# Fitting an antibody Fv to a dissimilatory sulphite reductase D domain

This site asks a binder to handle several kinds of chemistry at once: charged side chains on helices, exposed backbone along strands, and protruding aromatic rings. Covering the rings also tends to strip water from nearby polar groups, which then need new partners. The target is a dissimilatory sulphite reductase D domain-containing protein from Nitrospirota.

Target sequence: MEKEEVKKKIYELVEKSTGKKKLKSSDIQKTVSADAGISRDEVKDALRDLVDEGKLIYTYFGGSFVEIPPQQ

Starting Fv: VH: EVQLQQSGAELVKPGASVKLSCTASGFTFTSKESHWVKQRPEQGLEWIGRIDLEDGDTRYDPKFQGKATITADTSSNSAYLQVSSLTSEDTAVYYCARRTYYGLGMGYWGQGTSVTVSS VL: DIQMTQTTSSLSASLGDRVTISCRASQDVDDDLNWYQQKPDGTVKLLIYYADRLFSGVPSRFSGSGSGTDYSLTISNLEQEDVATYFCQQFYSGPVTFGGGTKLEIK

Co-folded model of the target and the binder:
């Protein structure tokens, strides 16, 4: 699976969960790896790219959770 | 460049309270979180808590719950730490820090404020 | 709470050396592990974030490695300005916690 497709699945999961459930990086890895049939390391690598690109961020709520950045 | 400027050194009596400030300046970019860290003499770094600058939500290490109060004034780009019921164990340097743009590390640190509690 | 352990509290090395500082978490922190430098004057700076990412402006002789519970900071080609105390820190879960620090001296 191409990395851009993995990134899309990650972003859509976080978007779908916004306002409902906070997701740790491990939650994202488990869910997307199972859904896409790829390794958790591949998901983790794609997630790191999304954060580096500024499309997702980590926010502290008693641990780090992945969120869509607030609008500036 | 982002700079965090902390208020000056404090000499205070046991039982009193102190309120420390941390003001950010530099190129504008949004950091969601302002953190406070304590370091007693010859000791390591100890996290006190943080405030989310977007909505004012605060989180503390349980050891500081009721002892420390973190507030912010976003109009002045300032965060504050109040430490109450001071004892000798509160003698420390207090740092403010902001998370990086991506929210992974504390990328920006103030110079520290020395608080000395003496009788 | 996640305990961060730096078993070496101090070490002494020579200019030009390669040194490695270790950090162990009491549970998996999923690479959410950062390294800080505290100079003798108290100045604190971020060096490495997310286990192995170099923060902006940090010399490339600093590098991070590790995963799970075991992480390392490596300083290559040691310089006098590297005299400092180095702390690991996790954001992954619970209260934010730091390692106890490793003081680096030049002999």
């Amino acid at each position: 699976m191409e990395k851009e497709e993995v990134k899309k699945k990650i972003y859509e999961l976080v978007e779908k969960s916004t306002g409902k459930k906070k997701l740790k990086s491990s939650d994202i890895q488990k869910t997307v790896s199972a859904d896409a049939g790829i390794s958790r390391d591949e998901v983790k690598d794609a997630l790191r790219d999304l954060v580096d690109e500024g499309k997702l961020i980590y926010t502290y709520f008693g641990g780090s959770f992945v969120e869509i950045p607030p609008q500036q | 460049e982002v700079q965090l400027q902390q208020s000056g050194a404090e000499l205070v009596k046991p039982g009193a309270s102190v309120k420390l400030s941390c003001t950010a300046s530099g190129f504008t970019f949004t950091s969601k979180e302002s953190h406070w860290v304590k370091q007693r003499p010859e000791q390591g770094l100890e996290w006190i808590g943080r405030i989310d600058l977007e909505d004012g939500d605060t989180r503390y290490d349980p050891k500081f719950q009721g002892k420390a109060t973190i507030t912010a004034d976003t109009s002045s780009n300032s965060a504050y730490l109040q430490v109450s019921s001071l004892t000798s164990e509160d003698t420390a340097v207090y740092y403010c820090a902001r998370r990086t743009y991506y929210g992974l590390g504390m990328g920006y640190w103030g110079q520290g404020t020395s608080v000395t509690v003496s009788s | 709470d996640i305990q961060m352990t730096q078993t070496t509290s101090s070490l002494s090395a020579s200019l030009g050396d390669r040194v490695t500082i270790s950090c162990r978490a009491s549970q998996d922190v999923d690479d959410d592990l950062n390294w800080y430098q505290q100079k003798p004057d108290g100045t604190v700076k971020l060096l490495i974030y997310y286990a192995d990412r170099l923060f902006s402006g940090v010399p490339s002789r600093f590098s991070g490695s590790g995963s799970g519970t075991d992480y390392s900071l490596t300083i290559s080609n040691l310089e006098q300005e590297d005299v400092a105390t180095y702390f690991c820190q996790q954001f992954y879960s619970g209260p934010v916690t730091f390692g106890g620090g490793t003081k680096l001296e030049i002999k």

Numbering runs sequentially along each chain, not by an antibody scheme. All structures and effects here are model predictions, untested by experiment. Each step mutates the current lead, initially the starting Fv.

## The heavy chain at the target's strands

Step 1, heavy-chain R50→W, ranks worse than the start. In CDR-H2, the arginine lies against target Y60 and hydrogen-bonds to its backbone. Tryptophan touches target Y60 and F61 but drops that bond, while heavy-chain E54 loses target P70 and heavy-chain R59 loses target Y60. The extra aromatic surface apparently cannot repay those losses, so arginine stays.

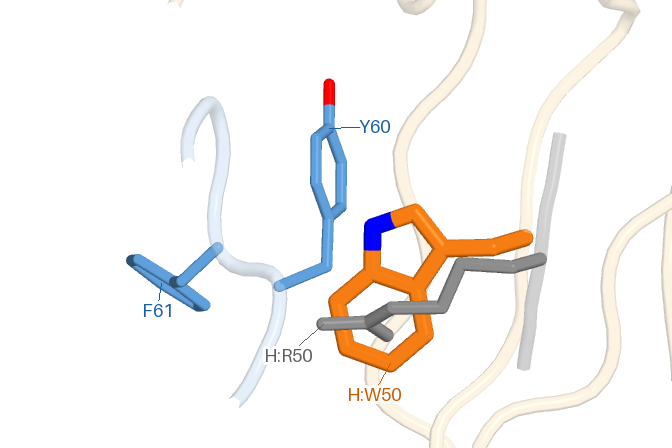
Heavy-chain R50→W beside target Y60 and F61, with the old side chain gray, the new one orange and target residues blue. Only one of the repeated predictions is pictured each time, with dashes for its possible hydrogen bonds; the text counts only contacts that most of the models share.

With heavy-chain R99→Q in step 2, predicted affinity is far lower. This CDR-H3 arginine hydrogen-bonds to target S64, whereas the glutamine variant cannot be placed reliably on the target. Glutamine can form hydrogen bonds too, so arginine's charge or reach may be what matters.

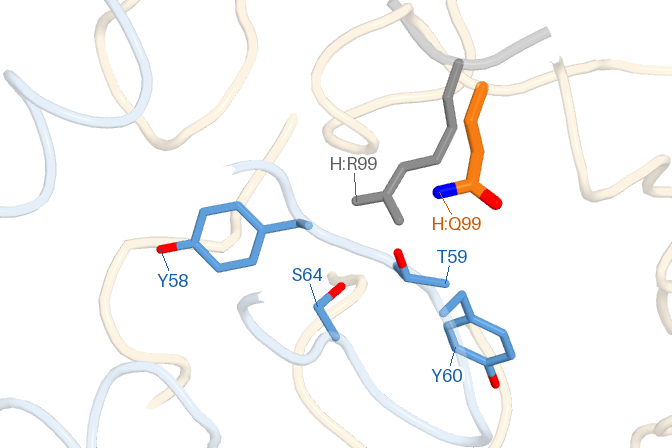
Heavy-chain R99→Q with target Y58, T59, Y60 and S64.

## The light chain across helix, strand and loop

Step 3, light-chain Y50→L, leaves the ranking about the same. Either residue at this CDR-L2 position rests against target R48 and Y58, and the leucine variant adds a backbone hydrogen bond to that arginine. Other contacts appear, including a salt bridge from light-chain R53 to target D49, yet they bring no net predicted gain. Tyrosine is kept.

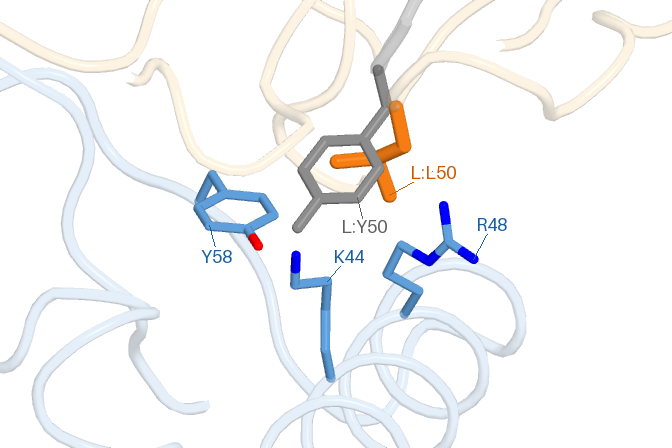
Light-chain Y50→L with target K44, R48 and Y58.

The predicted effect of step 4, light-chain P95→G, is strongly negative. The CDR-L3 proline only grazes target Y60, but without it no dependable bound arrangement emerges. Proline restricts the backbone and glycine frees it, so this residue probably shapes the loop for its contacting neighbours.

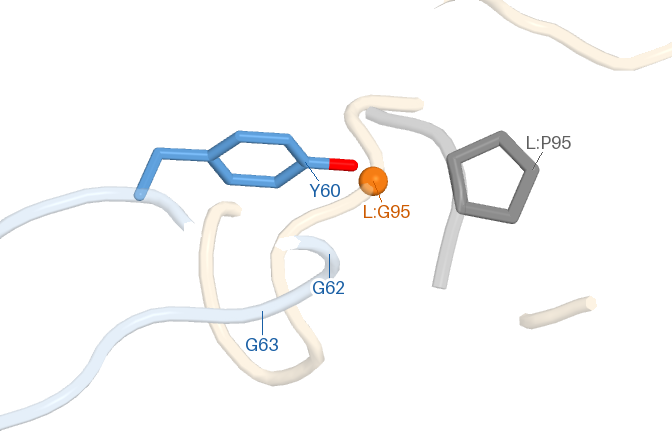
Light-chain P95→G, laid onto the earlier design's pose, with target Y60, G62 and G63.

Step 5, light-chain F91→E, ranks better and becomes the current lead. Glutamate gives up the phenylalanine's packing against target Y60 and preserves the backbone hydrogen bonding to target S64. Heavy-chain R99 loses its own bond to that serine, and heavy-chain Y102 and L104 lose target G54 and V51, respectively. These losses do not explain the gain. Perhaps a carboxylate suits the polar surroundings better than a ring does.

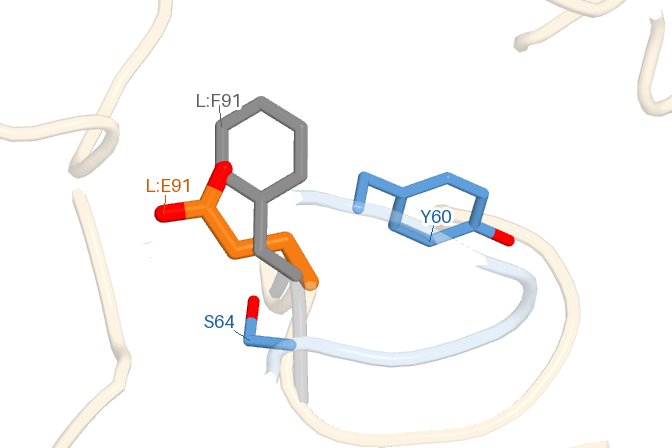
Light-chain F91→E with target Y60 and S64.

Next door, light-chain Y92→H gives lower predicted affinity in step 6. Histidine retains the backbone hydrogen bonds with target K24 and S64, but lacks tyrosine's packing against that lysine and its hydrogen bond to target S26. Light-chain D32 also loses its bond to target S64. The smaller ring seems too short to do tyrosine's job.

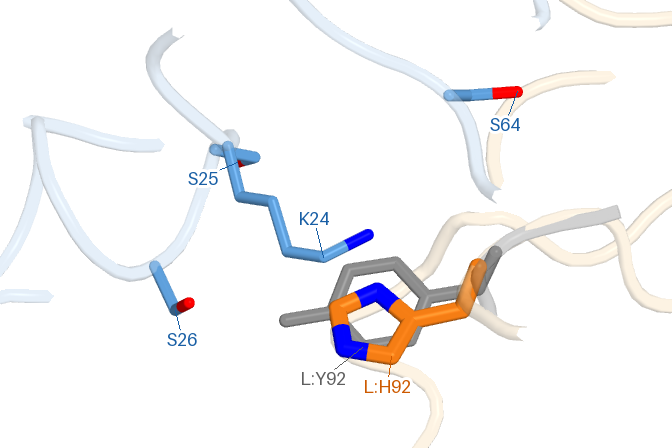
Light-chain Y92→H with target K24, S25, S26 and S64.

In step 7, light-chain E91→W ranks far worse than the current lead. Tryptophan keeps the backbone bonding to target S64 and restores aromatic contact with target Y60. Heavy-chain R99 regains its bond to the serine, while heavy-chain Y102 loses target V51. Added bulk or lost charge may outweigh the recovered packing.

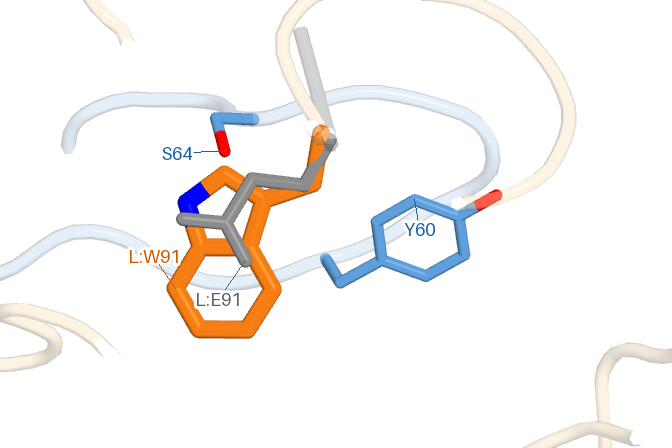
Light-chain E91→W with target Y60 and S64.

## The heavy-chain flanks

Predicted affinity is essentially unchanged by step 8, heavy-chain Y102→M. Like tyrosine, methionine sits against target V51 and pairs its backbone with that of target Y58. Neither interaction needs a ring, which may explain this CDR-H3 position's tolerance. The current lead keeps tyrosine.

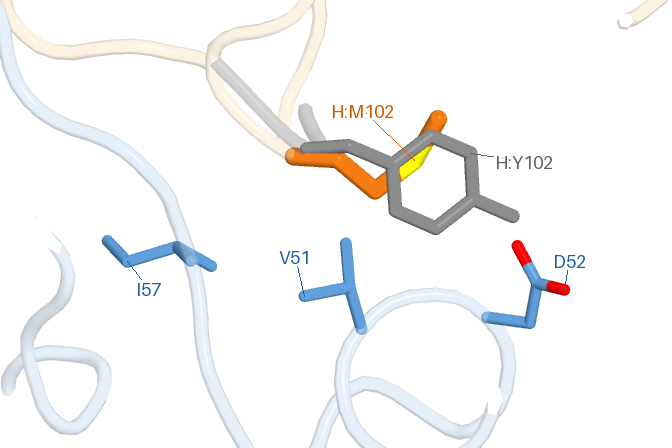
Heavy-chain Y102→M with target V51, D52 and I57.

Step 9, heavy-chain R59→Y, has a roughly neutral predicted effect and is not carried forward. Both side chains cover target Y60 and F61, and tyrosine also reaches target G62. This CDR-H2 position appears to supply packing surface without needing a positive charge.

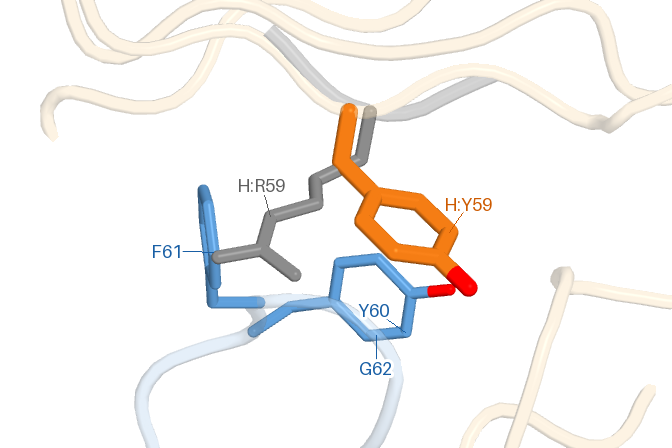
Heavy-chain R59→Y with target Y60, F61 and G62.

## Around target S64

For step 10, light-chain E91→D, predicted affinity is much lower. Backbone bonding to target S64 survives, but that serine loses light-chain D32 as a partner and regains heavy-chain R99. Aspartate has the same charge and is one methylene shorter, so charge alone is insufficient. With phenylalanine and tryptophan also behind glutamate, a reasonable inference is that this position favors a carboxylate at a particular distance from the backbone.

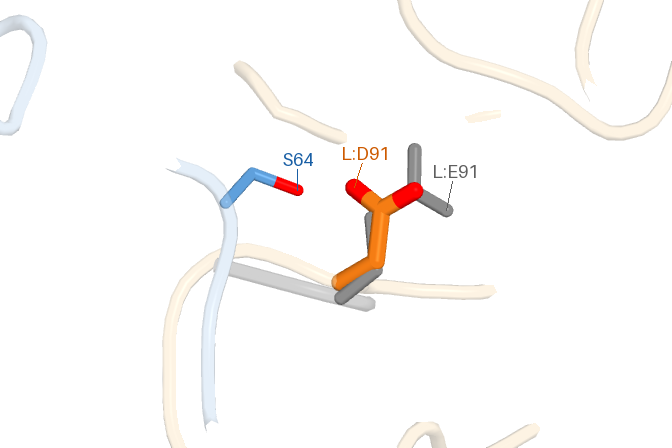
Light-chain E91→D with target S64.

Heavy-chain R99→Y, step 11, ranks far worse. In the current lead the arginine only brushes target Y58, T59, Y60 and S64, yet the tyrosine variant yields no trustworthy complex. Direct contacts cannot account for this. Since glutamine fares similarly, arginine may organize the binder's loops or balance nearby acidic groups.

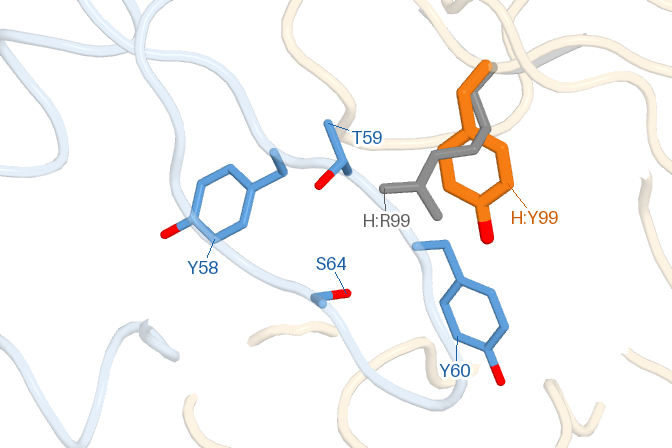
Heavy-chain R99→Y with target Y58, T59, Y60 and S64.

## The light chain and the target's charged side chains

Step 12, light-chain R53→Y, has a large negative predicted effect. This CDR-L2 arginine forms a salt bridge with target D52 while lying against the like-charged target R48. Tyrosine keeps the packing and removes the apparent repulsion, but forfeits the bridge. The bridge seems to be worth more than the repulsion costs.

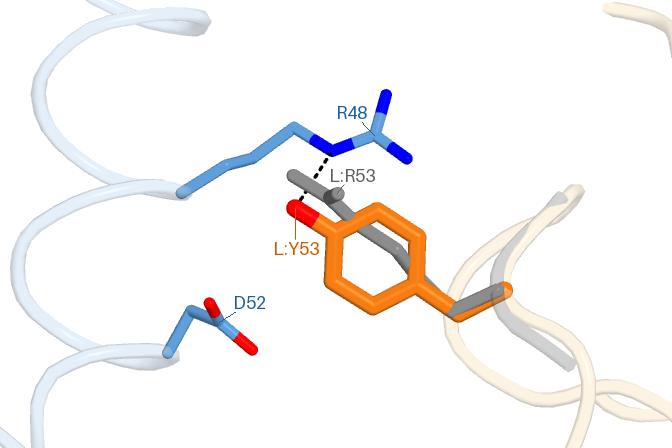
Light-chain R53→Y with target R48 and D52.

Light-chain D52→S lowers predicted affinity in step 13. The aspartate forms a salt bridge with target R48, whereas serine makes no lasting contact with the target. A short, neutral hydroxyl is presumably a poor substitute for a charge opposite arginine.

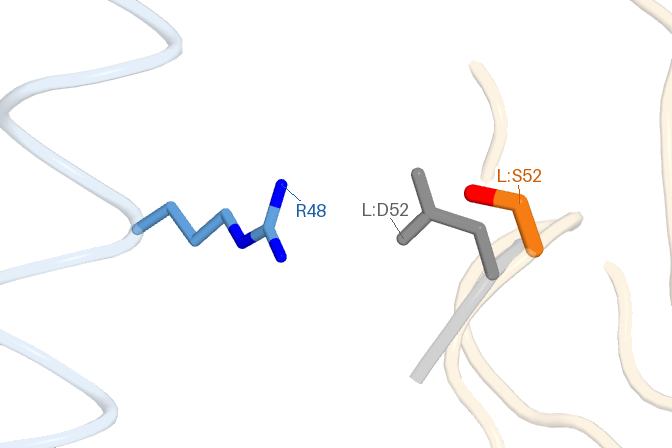
Light-chain D52→S with target R48.

Step 14, light-chain S93→D, gives higher predicted affinity and joins light-chain E91 in the current lead. The CDR-L3 serine hardly reaches target K24, G62 and G63. Aspartate settles against the lysine and forms a salt bridge with it. Giving an underused position a charged partner likely explains the gain, even though light-chain D31 loses a bridge to target R48.

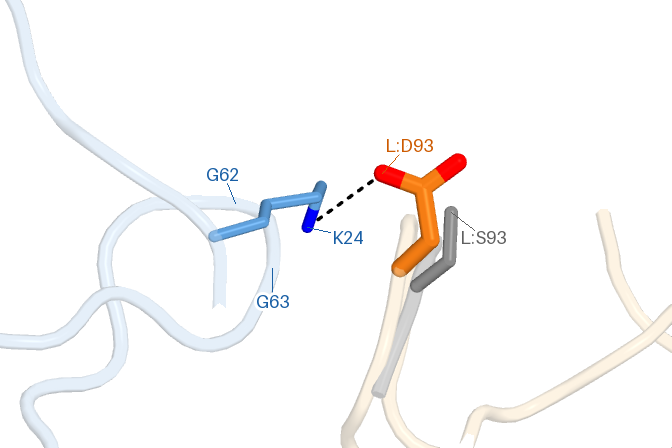
Light-chain S93→D with target K24, G62 and G63.

In step 15, light-chain Y50→F ranks worse. Phenylalanine maintains tyrosine's contact with target R48 and adds target Y58, while light-chain D93 stops packing against target K24. It is tempting to blame the missing hydroxyl, but leucine also lacks it and is neutral in the starting Fv. The cost may depend on side-chain shape or on the intervening mutations, and the contacts do not settle which.

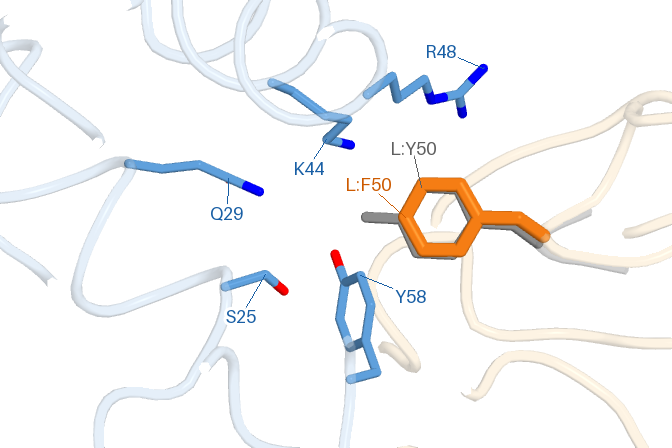
Light-chain Y50→F with target S25, Q29, K44, R48 and Y58.

## The whole interface

The best design overall is light-chain F91→E + S93→D, with the heavy chain unchanged. It ranks better than the start, and confidence in its predicted interface is moderate.

Final Fv: VH: EVQLQQSGAELVKPGASVKLSCTASGFTFTSKESHWVKQRPEQGLEWIGRIDLEDGDTRYDPKFQGKATITADTSSNSAYLQVSSLTSEDTAVYYCARRTYYGLGMGYWGQGTSVTVSS VL: DIQMTQTTSSLSASLGDRVTISCRASQDVDDDLNWYQQKPDGTVKLLIYYADRLFSGVPSRFSGSGSGTDYSLTISNLEQEDVATYFCQQEYDGPVTFGGGTKLEIK

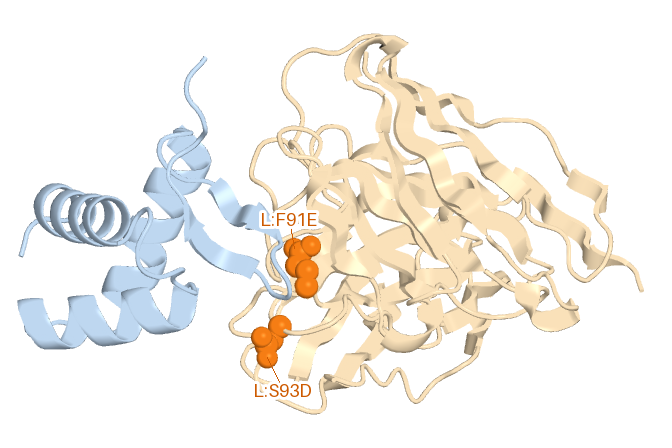
The whole final complex, with the target pale blue, the binder pale orange and the side chains that differ from the start as orange spheres.

The predictions favor a binder that hydrogen-bonds to the target's backbone at Y58, Y60, G62 and S64, and surrounds target Y60 with heavy-chain E33, W47 and R50 and light-chain V96. In light-chain CDR-L3, they favor glutamate at 91, tyrosine at 92, aspartate at 93 and proline at 95. Charge pairing completes the modelled fit: light-chain D93 meets target K24, light-chain D52 meets target R48, and light-chain R53 meets target D52. Light-chain D30 and D31 pair with target K44, though no step tests them.

Arginine is preferred at heavy-chain 50 and 99, and tyrosine over phenylalanine at light-chain 50. Heavy-chain 59 tolerates tyrosine, and heavy-chain 102 tolerates methionine. The predictions argue against trading salt bridges or hydrogen bonds for aromatic bulk, shortening light-chain E91, or assuming that a residue with little target contact is free to change.